Q: What surface does this antibody Fv cover on its target, a lipoyl-binding domain-containing protein?

Target: MAEEVHAEIVASVLEVLVKKGDAIAAGDTIVLLESMKMEIPVLAEVAGTIGDVSVSVGDVIQAGDLIAVIDD

Starting design: VH: QVQLVQSGAEVKKPGASVKVSCKASGYTFTSSAMHWVRQAPGQGLEWMGYIIIFNDVPNYHQNFKDRVTMTRDTSISTAYMELSRLRSDDTAVYYCARFDLNSPDQPYLDPWGQGTTVTVSS VL: DIVMSQSPSSLSASVGDRVTITCKSSQSLLDSDTGLNYLAWYQQKPGKSPKLLIYWASILHSGVPDRFSGSGSGTDFTLTISSLQPEDFATYYCQQSYKGPTFGQGTKLEIK

The two are predicted to dock like this:
């Protein structure tokens, strides 16, 4: 079952720390976001394999936007 | 109405710990960060850190990182700040203050809690 | 930390006076991409929590009287009260949020 990771807030993408095929554990950082100079990590809630990454450094994202997919 | 209500005053001995609570109402708690700021008697405001509510990730000021723990319980819309190994110069009023992450053009702290007085005395 | 220095540390004034408080930061607070300064002003009365007055250096928060104004850019900022009222006797703090928030030491405004 794939888990979709969605943005919780409006932010800019500061870093993308994963790529397709990476193994990931719960609590690992997928991307680092920035909102009003606050750094906001987006964490994996489940372990698995990164199946897709939908964002790039410099993107401005909205609440609800897809960030990544985690395959089990 | 947006409101932050803090736990009551505490008297502690040096070496003890204190845990201050901050209960939020009137807004989407998970779409915010909670900042903690203290004020020693007759002194200015000192920023301690914040916690991002939706992901439980804190960011601590260097001066406090070894002694402070910031947490939250989203089921009761409450943030916590725990300061350990207390010493007399930790005597202060401790404030929580909301930063709204849903409003990306509002880079400020509003509202503030009423403050919690922590007195550390031998 | 970005150091915020306020001037003066205290002042005495009369109702009706024009009051100016300055705040200087050790680093620029200007985001060159947006043209916005990460600077806010807060008012604190004795025994009370701080209250937001101004953000983005010059934008008045909702409900704040228009006798308050903010100006400046980069490293030098000013809070002005155009005609001082009895309820304005308080301590004022500038605060940067460009990198890990820090506050100025405060300016205590007292009745003359």
């Amino acid at each position: 079952m794939a888990e979709e990771v969605h943005a919780e807030i409006v932010a800019s993408v500061l870093e993308v720390l994963v790529k397709k095929g990476d193994a990931i554990a719960a609590g690992d950082t997928i991307v680092l976001l920035e909102s009003m100079k606050m750094e906001i990590p987006v964490l994996a809630e489940v372990a698995g394999t990164i199946g897709d990454v939908s964002v790039s450094v410099g993107d401005v994202i909205q609440a609800g936007d897809l960030i990544a997919v985690i395959d089990d | 109405q947006v409101q932050l209500v803090q736990s009551g005053a505490e008297v502690k001995k040096p070496g003890a710990s204190v845990k201050v609570s901050c209960k939020a109402s009137g807004y989407t708690f998970t779409s915010s960060a909670m900042h903690w700021v203290r004020q020693a008697p007759g002194q200015g405001l000192e920023w301690m850190g914040y916690i991002i509510i939706f992901n439980d990730v804190p960011n601590y000021h260097q001066n406090f990182k070894d002694r402070v723990t910031m947490t939250r319980d989203t089921s009761i819309s409450t943030a916590y700040m725990e300061l350990s190994r207390l010493r007399s110069d930790d005597t202060a009023v401790y404030y929580c203050a909301r930063f709204d992450l849903n409003s990306p053009d509002q880079p400020y702290l509003d509202p503030w809690g009423q403050g919690t007085t922590v007195t550390v005395s031998s | 930390d970005i150091v915020m220095s306020q001037s003066p540390s205290s002042l005495s004034a009369s109702v009706g006076d024009r009051v100016t408080i300055t705040c200087k930061s050790s680093q620029s607070l200007l985001d060159s991409d947006t043209g916005l300064n990460y600077l806010a002003w807060y008012q604190q009365k004795p025994g009370k929590s701080p209250k937001l007055l101004i953000y983005w250096a010059s934008i008045l928060h909702s409900g704040v009287p228009d006798r308050f104004s903010g100006s400046g850019s980069g490293t030098d900022f000013t809070l002005t009260i155009s005609s001082l009222q009895p309820e304005d006797f308080a301590t004022y703090y500038c605060q940067q949020s460009y990198k890990g928030p820090t506050f100025g030491q405060g300016t205590k405004l007292e009745i003359k």

A: A largely hydrophobic patch of strands and loops. Heavy chain residues lie against target E8 to V10, M36, M38, I40, P41 and L43, while the light chain meets target M36 and the positively charged K37. Numbering runs sequentially along each chain, not by an antibody scheme. All structures and binding outcomes here are computed predictions, not measurements.

Q: With the starting design as the reference, will the target be bound less tightly after light Y38W?

A: Yes, less tightly, the prediction says. Either ring rests against target M36 and K37, and heavy A33 gains contact with target M38. The contacts don't explain the decline, though the larger ring may fit less well.

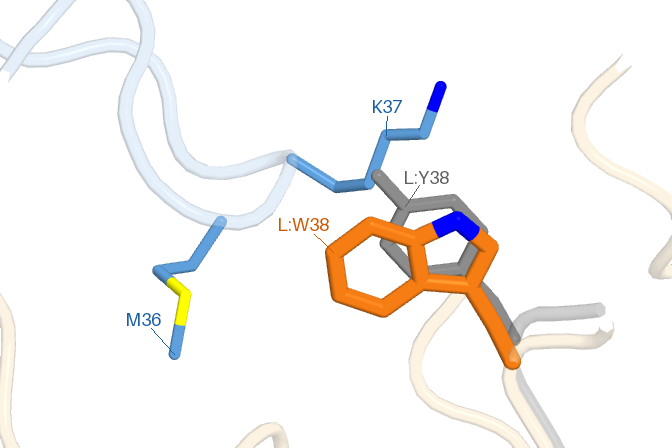
Light Y38W beside target M36 and K37, with the old side chain gray, the new one orange and target residues blue. These views use one predicted model apiece and draw its polar contacts as dashes; the text follows the consensus of the predictions, so the two can differ.

Q: Does light Y98R retain, exceed or fall short of the reference's predicted binding?

A: It falls far short. Tyrosine lies against target K37, whereas arginine puts a positive charge near that lysine, and the salt bridge from light D31 to it disappears. Repulsion and lost ring contact probably both contribute.

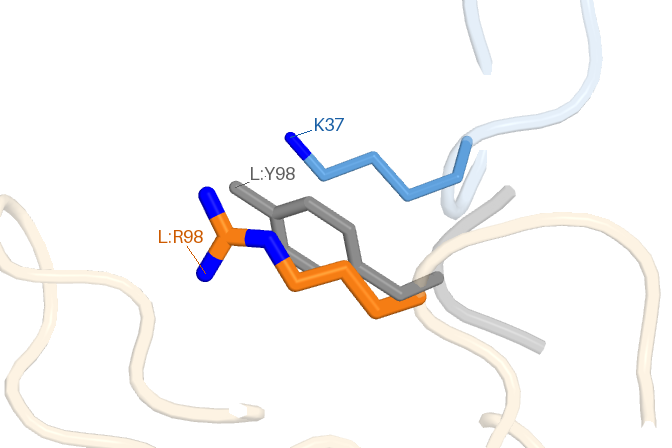
Light Y98R beside target K37.

Q: Does light Y98G leave binding intact?

A: No, it badly impairs predicted binding. Glycine hardly reaches target K37, the light D31 salt bridge breaks, and heavy P104 leaves target V10. New polar contacts from heavy Y50 and light K99 to target E39 don't compensate. Losing the ring appears costly even without added charge.

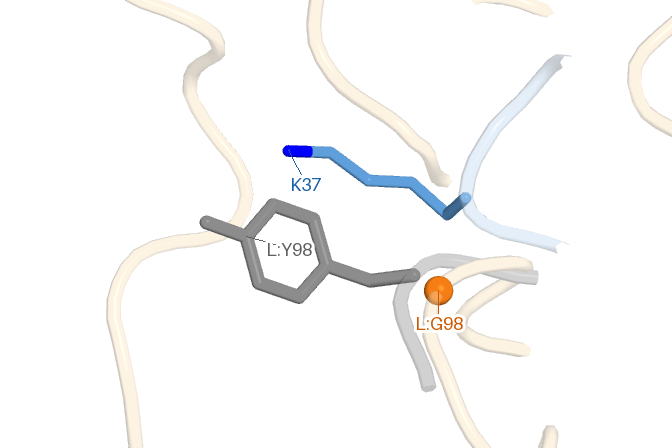
Light Y98G beside target K37.

Q: Does heavy S103T weaken binding?

A: No, it is predicted to strengthen it, and this variant becomes the reference. Both residues only graze target M36, so the contacts offer no explanation. Threonine's branched side chain might steady its loop, CDR-H3.

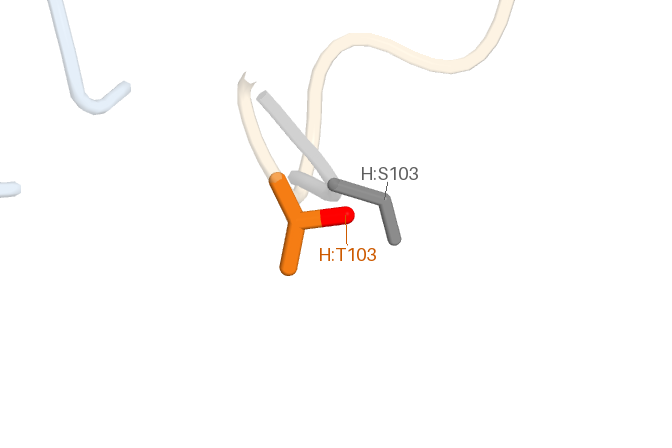
Heavy S103T, with no target residue close enough to be drawn.

Q: Will the target be held less tightly after light Y98F?

A: No, about as tightly in the model, so the reference keeps tyrosine. Phenylalanine lies against target K37 too, suggesting that the ring matters, probably by covering the lysine's hydrocarbon stem, and that the hydroxyl is dispensable.

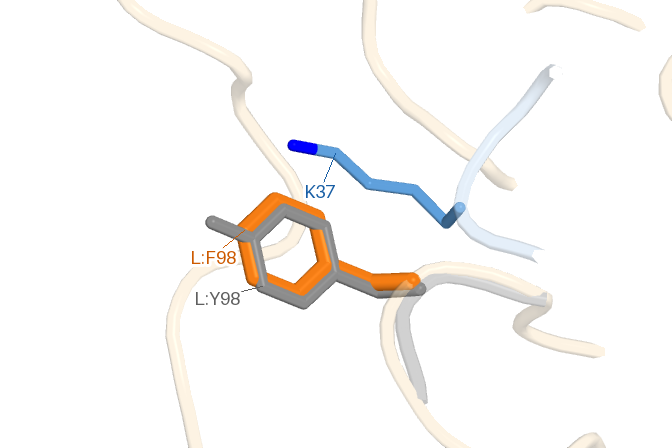
Light Y98F beside target K37.

Q: Does heavy L101I match, exceed or fall short of the reference?

A: Its predicted binding falls short. In the current reference, this CDR-H3 leucine touches target I9 and I40. Isoleucine keeps I9 but trades I40 for M38. The two are similarly hydrophobic, so the position of the branch probably matters.

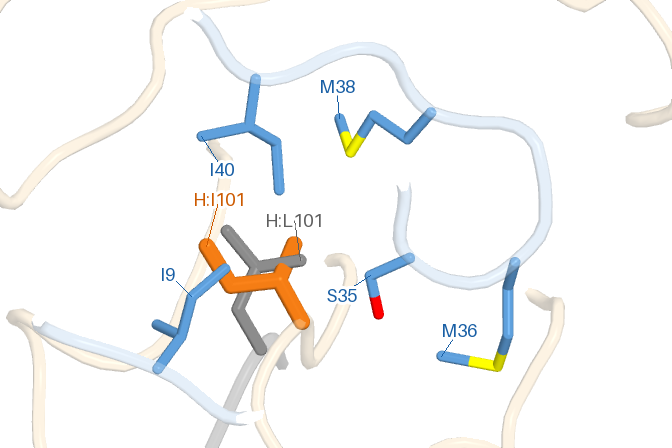
Heavy L101I among target I9, S35, M36, M38 and I40.

Q: Does heavy P104L leave binding intact?

A: Yes, and it improves it in the prediction, so it joins heavy S103T in the reference. Proline contacts target V10, while leucine reaches both V10 and S35. Heavy S31 and L101 also gain hydrogen bonds to the backbone of target E8 and V10, respectively, although heavy V57 leaves target P41 and L43. A longer side chain and a freer backbone may let CDR-H3 settle more closely.

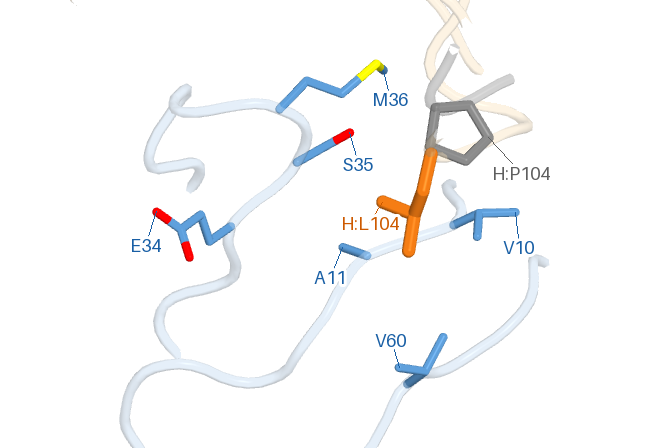
Heavy P104L with nearby target residues, including V10 and S35.

Q: Does heavy D105Q weaken binding?

A: No, predicted binding looks unaffected, and the aspartate stays. Either residue only brushes target M36, so the charge at this CDR-H3 position seems to matter little.

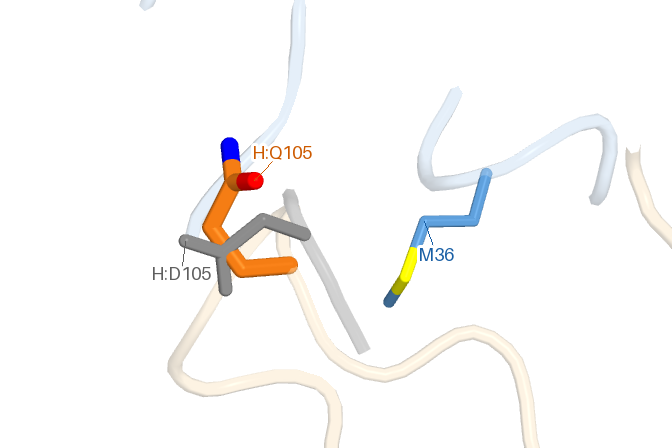
Heavy D105Q near target M36.

Q: With heavy L104 now present, will the target be bound less tightly after heavy L101I?

A: Yes, far less tightly, as modelled. Isoleucine keeps target I9 and I40 and adds M38, but its backbone hydrogen-bonds to target S35 instead of V10. Heavy S31 loses its bond to target E8, and light D31 no longer nestles against target K37. Gains elsewhere, including a bond from heavy N102 to the target V10 backbone, don't make up for this. Branching next to the backbone may distort the loop.

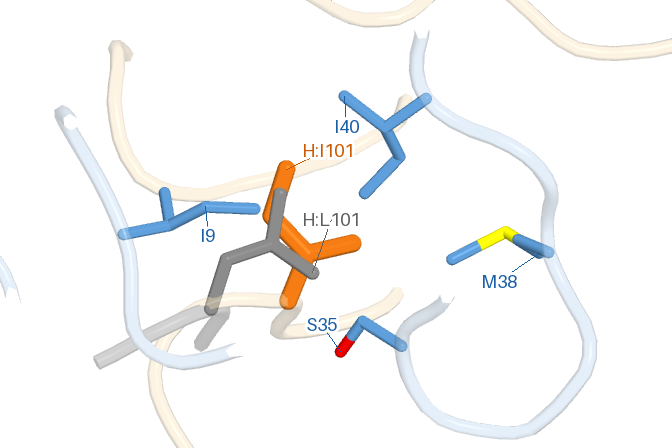
Heavy L101I among target I9, S35, M38 and I40.

Q: Does heavy L104V retain, exceed or fall short of the reference's computed binding?

A: It falls short. Valine still meets target V10 but loses S35, while heavy V57 regains target P41. Since proline also misses S35, leucine's advantage seems to involve reach, beyond simply freeing the backbone.

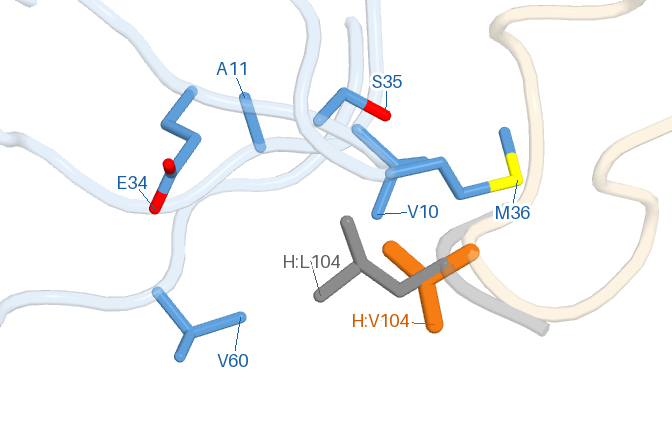
Heavy L104V with nearby target residues, including V10 and S35.

Q: Is binding left intact by heavy A33L?

A: No, predicted binding suffers. This CDR-H1 alanine scarcely reaches target M38. Leucine makes real contact with it, but heavy L101 loses target I40, so the added bulk may crowd its neighbors.

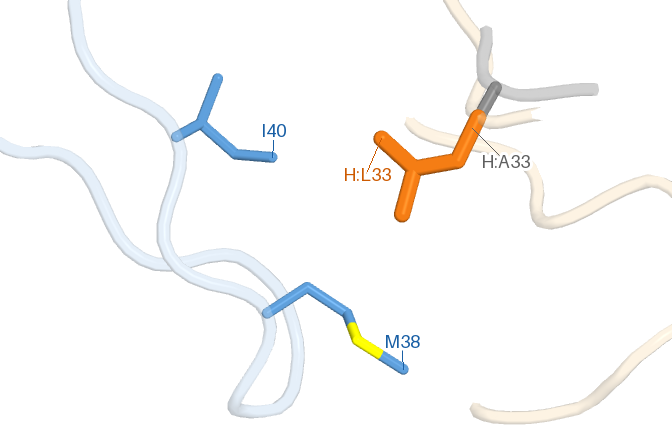
Heavy A33L beside target M38 and I40.

Q: Does light D31G weaken binding?

A: No, it looks unaffected in the model, and the reference stands. Glycine gives up this CDR-L1 aspartate's close contact and salt bridge with target K37. However, light D33 forms its own bridge to that lysine, which plausibly compensates despite lying near the like-charged target E34.

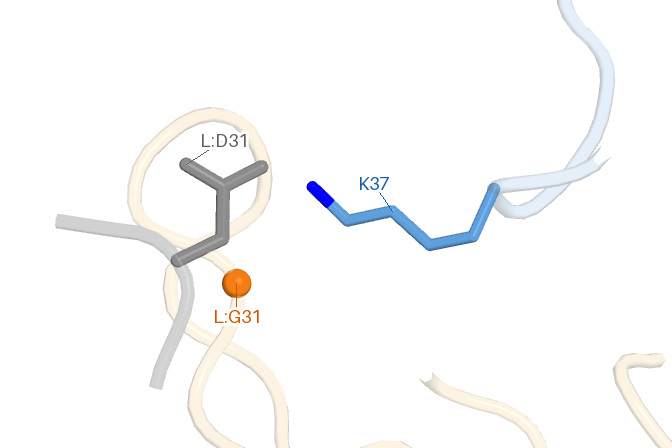
Light D31G beside target K37.

Q: Will the target be bound less tightly after heavy T103L?

A: Yes, the predicted loss is large. Threonine skims target V10, S35 and M36, while leucine skims only S35, and heavy V57 picks up target P41. Such marginal contacts hardly explain the result. With threonine ahead of both serine and leucine, the loop may prefer a small, branched residue here.

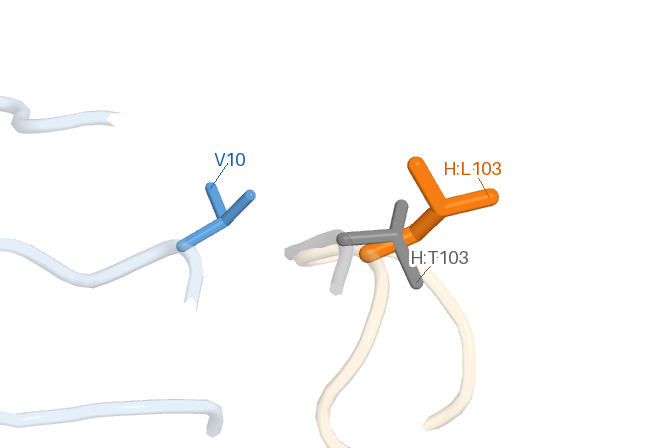
Heavy T103L near target V10.

Q: Does heavy S31Y equal, surpass or trail the reference?

A: It trails far behind in predicted binding. This CDR-H1 serine hydrogen-bonds to the backbone of target E8, whereas tyrosine only grazes E8 and I9. Heavy L101 also loses target I9 and its backbone bond with V10. The ring seems too large to sit where serine does.

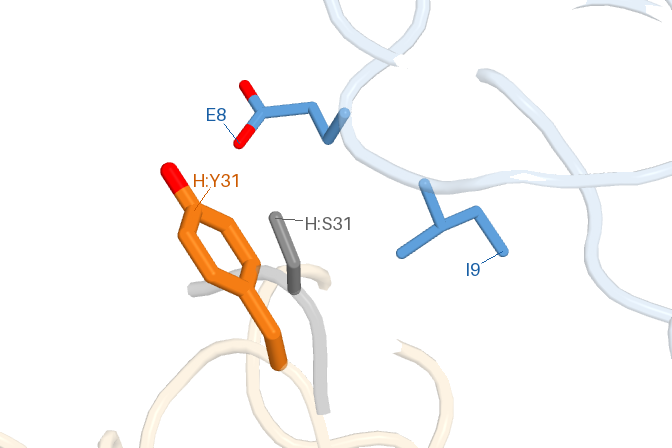
Heavy S31Y beside target E8 and I9.

Q: Does heavy F99L leave binding intact?

A: Yes, and predicted binding improves, making this variant the reference. Both residues lie against target M36 and M38 from the base of CDR-H3, and heavy L101 loses target I40, so the contacts don't account for the gain. The smaller leucine may fit the methionines more comfortably.

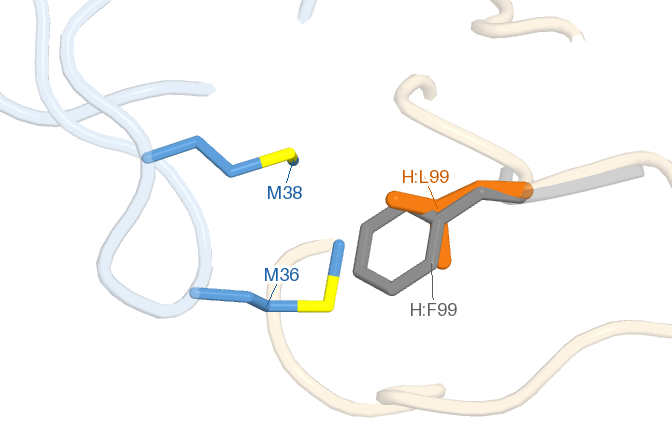
Heavy F99L beside target M36 and M38.

Q: Does heavy N55L weaken binding?

A: Yes, it is predicted to. This CDR-H2 asparagine hydrogen-bonds to the backbone of target P41. Leucine can only lean against that proline, and heavy F54 loses target V42. Nonpolar contact seems a poor substitute for the bond.

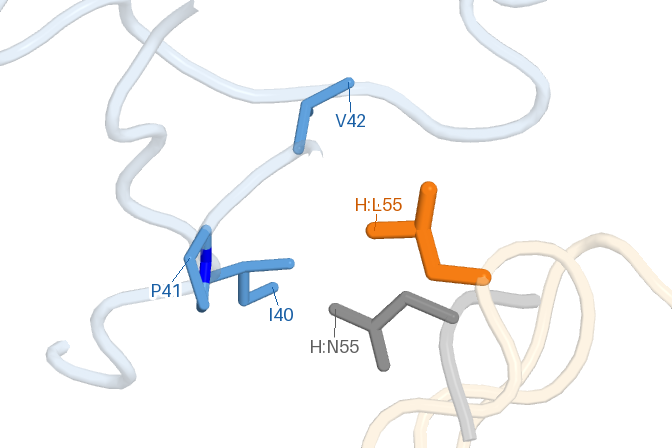
Heavy N55L beside target I40, P41 and V42.

Q: Will the target be held less tightly after heavy N102M?

A: No, about equally tightly by the prediction, so the change is not kept. Asparagine sits at the fringe of target V10 and A63. Methionine reaches from CDR-H3 to rest on A63, with no evident benefit.

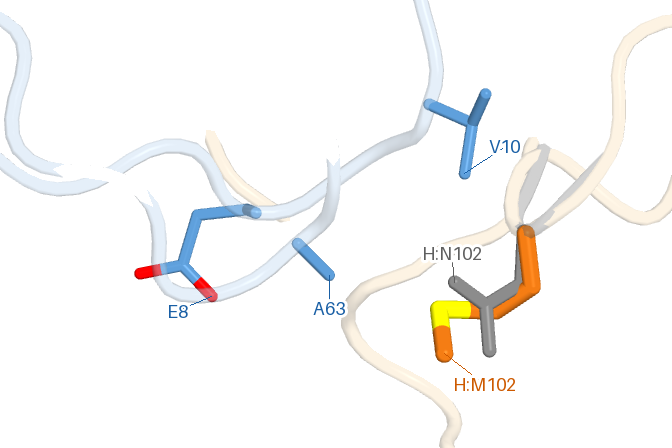
Heavy N102M near target E8, V10 and A63.

Q: Which design comes out best overall?

A: The one carrying heavy F99L/S103T/P104L, with the light chain unchanged. Its predicted binding is far better than the starting design's, and its interface is modelled with confidence.

Final design: VH: QVQLVQSGAEVKKPGASVKVSCKASGYTFTSSAMHWVRQAPGQGLEWMGYIIIFNDVPNYHQNFKDRVTMTRDTSISTAYMELSRLRSDDTAVYYCARLDLNTLDQPYLDPWGQGTTVTVSS VL: DIVMSQSPSSLSASVGDRVTITCKSSQSLLDSDTGLNYLAWYQQKPGKSPKLLIYWASILHSGVPDRFSGSGSGTDFTLTISSLQPEDFATYYCQQSYKGPTFGQGTKLEIK

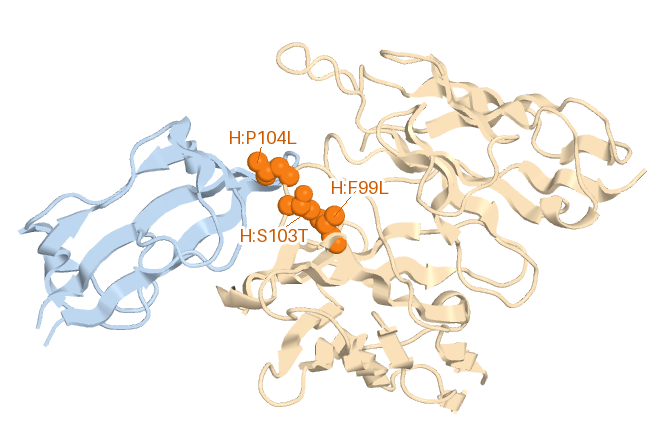
The whole final complex, with the target pale blue, the binder pale orange and side chains that differ from the start as orange spheres.

Q: What does this target want from a binder?

A: The predictions favor hydrophobic side chains of particular shapes in CDR-H3: leucine at heavy 99 against target M36 and M38, at heavy 101 against target I9, and at heavy 104 across target V10 and S35. Threonine is preferred at heavy 103 despite little contact. Heavy Y50, I52, F54 and P107 cover more of the patch, though no variant probes them.

They also favor hydrogen bonds to the target's backbone, from the small polar heavy S31 and N55 to E8 and P41, and from the heavy L101 backbone to V10. Target K37 is best served by tyrosine or phenylalanine at light 98, tyrosine over tryptophan at light 38, and probably a nearby aspartate.

They disfavor arginine or glycine at light 98, bulky residues at heavy 31, 33 and 103, isoleucine at heavy 101, a shorter side chain at heavy 104, and leucine at heavy 55. An added contact alone need not improve predicted binding, especially when it displaces others.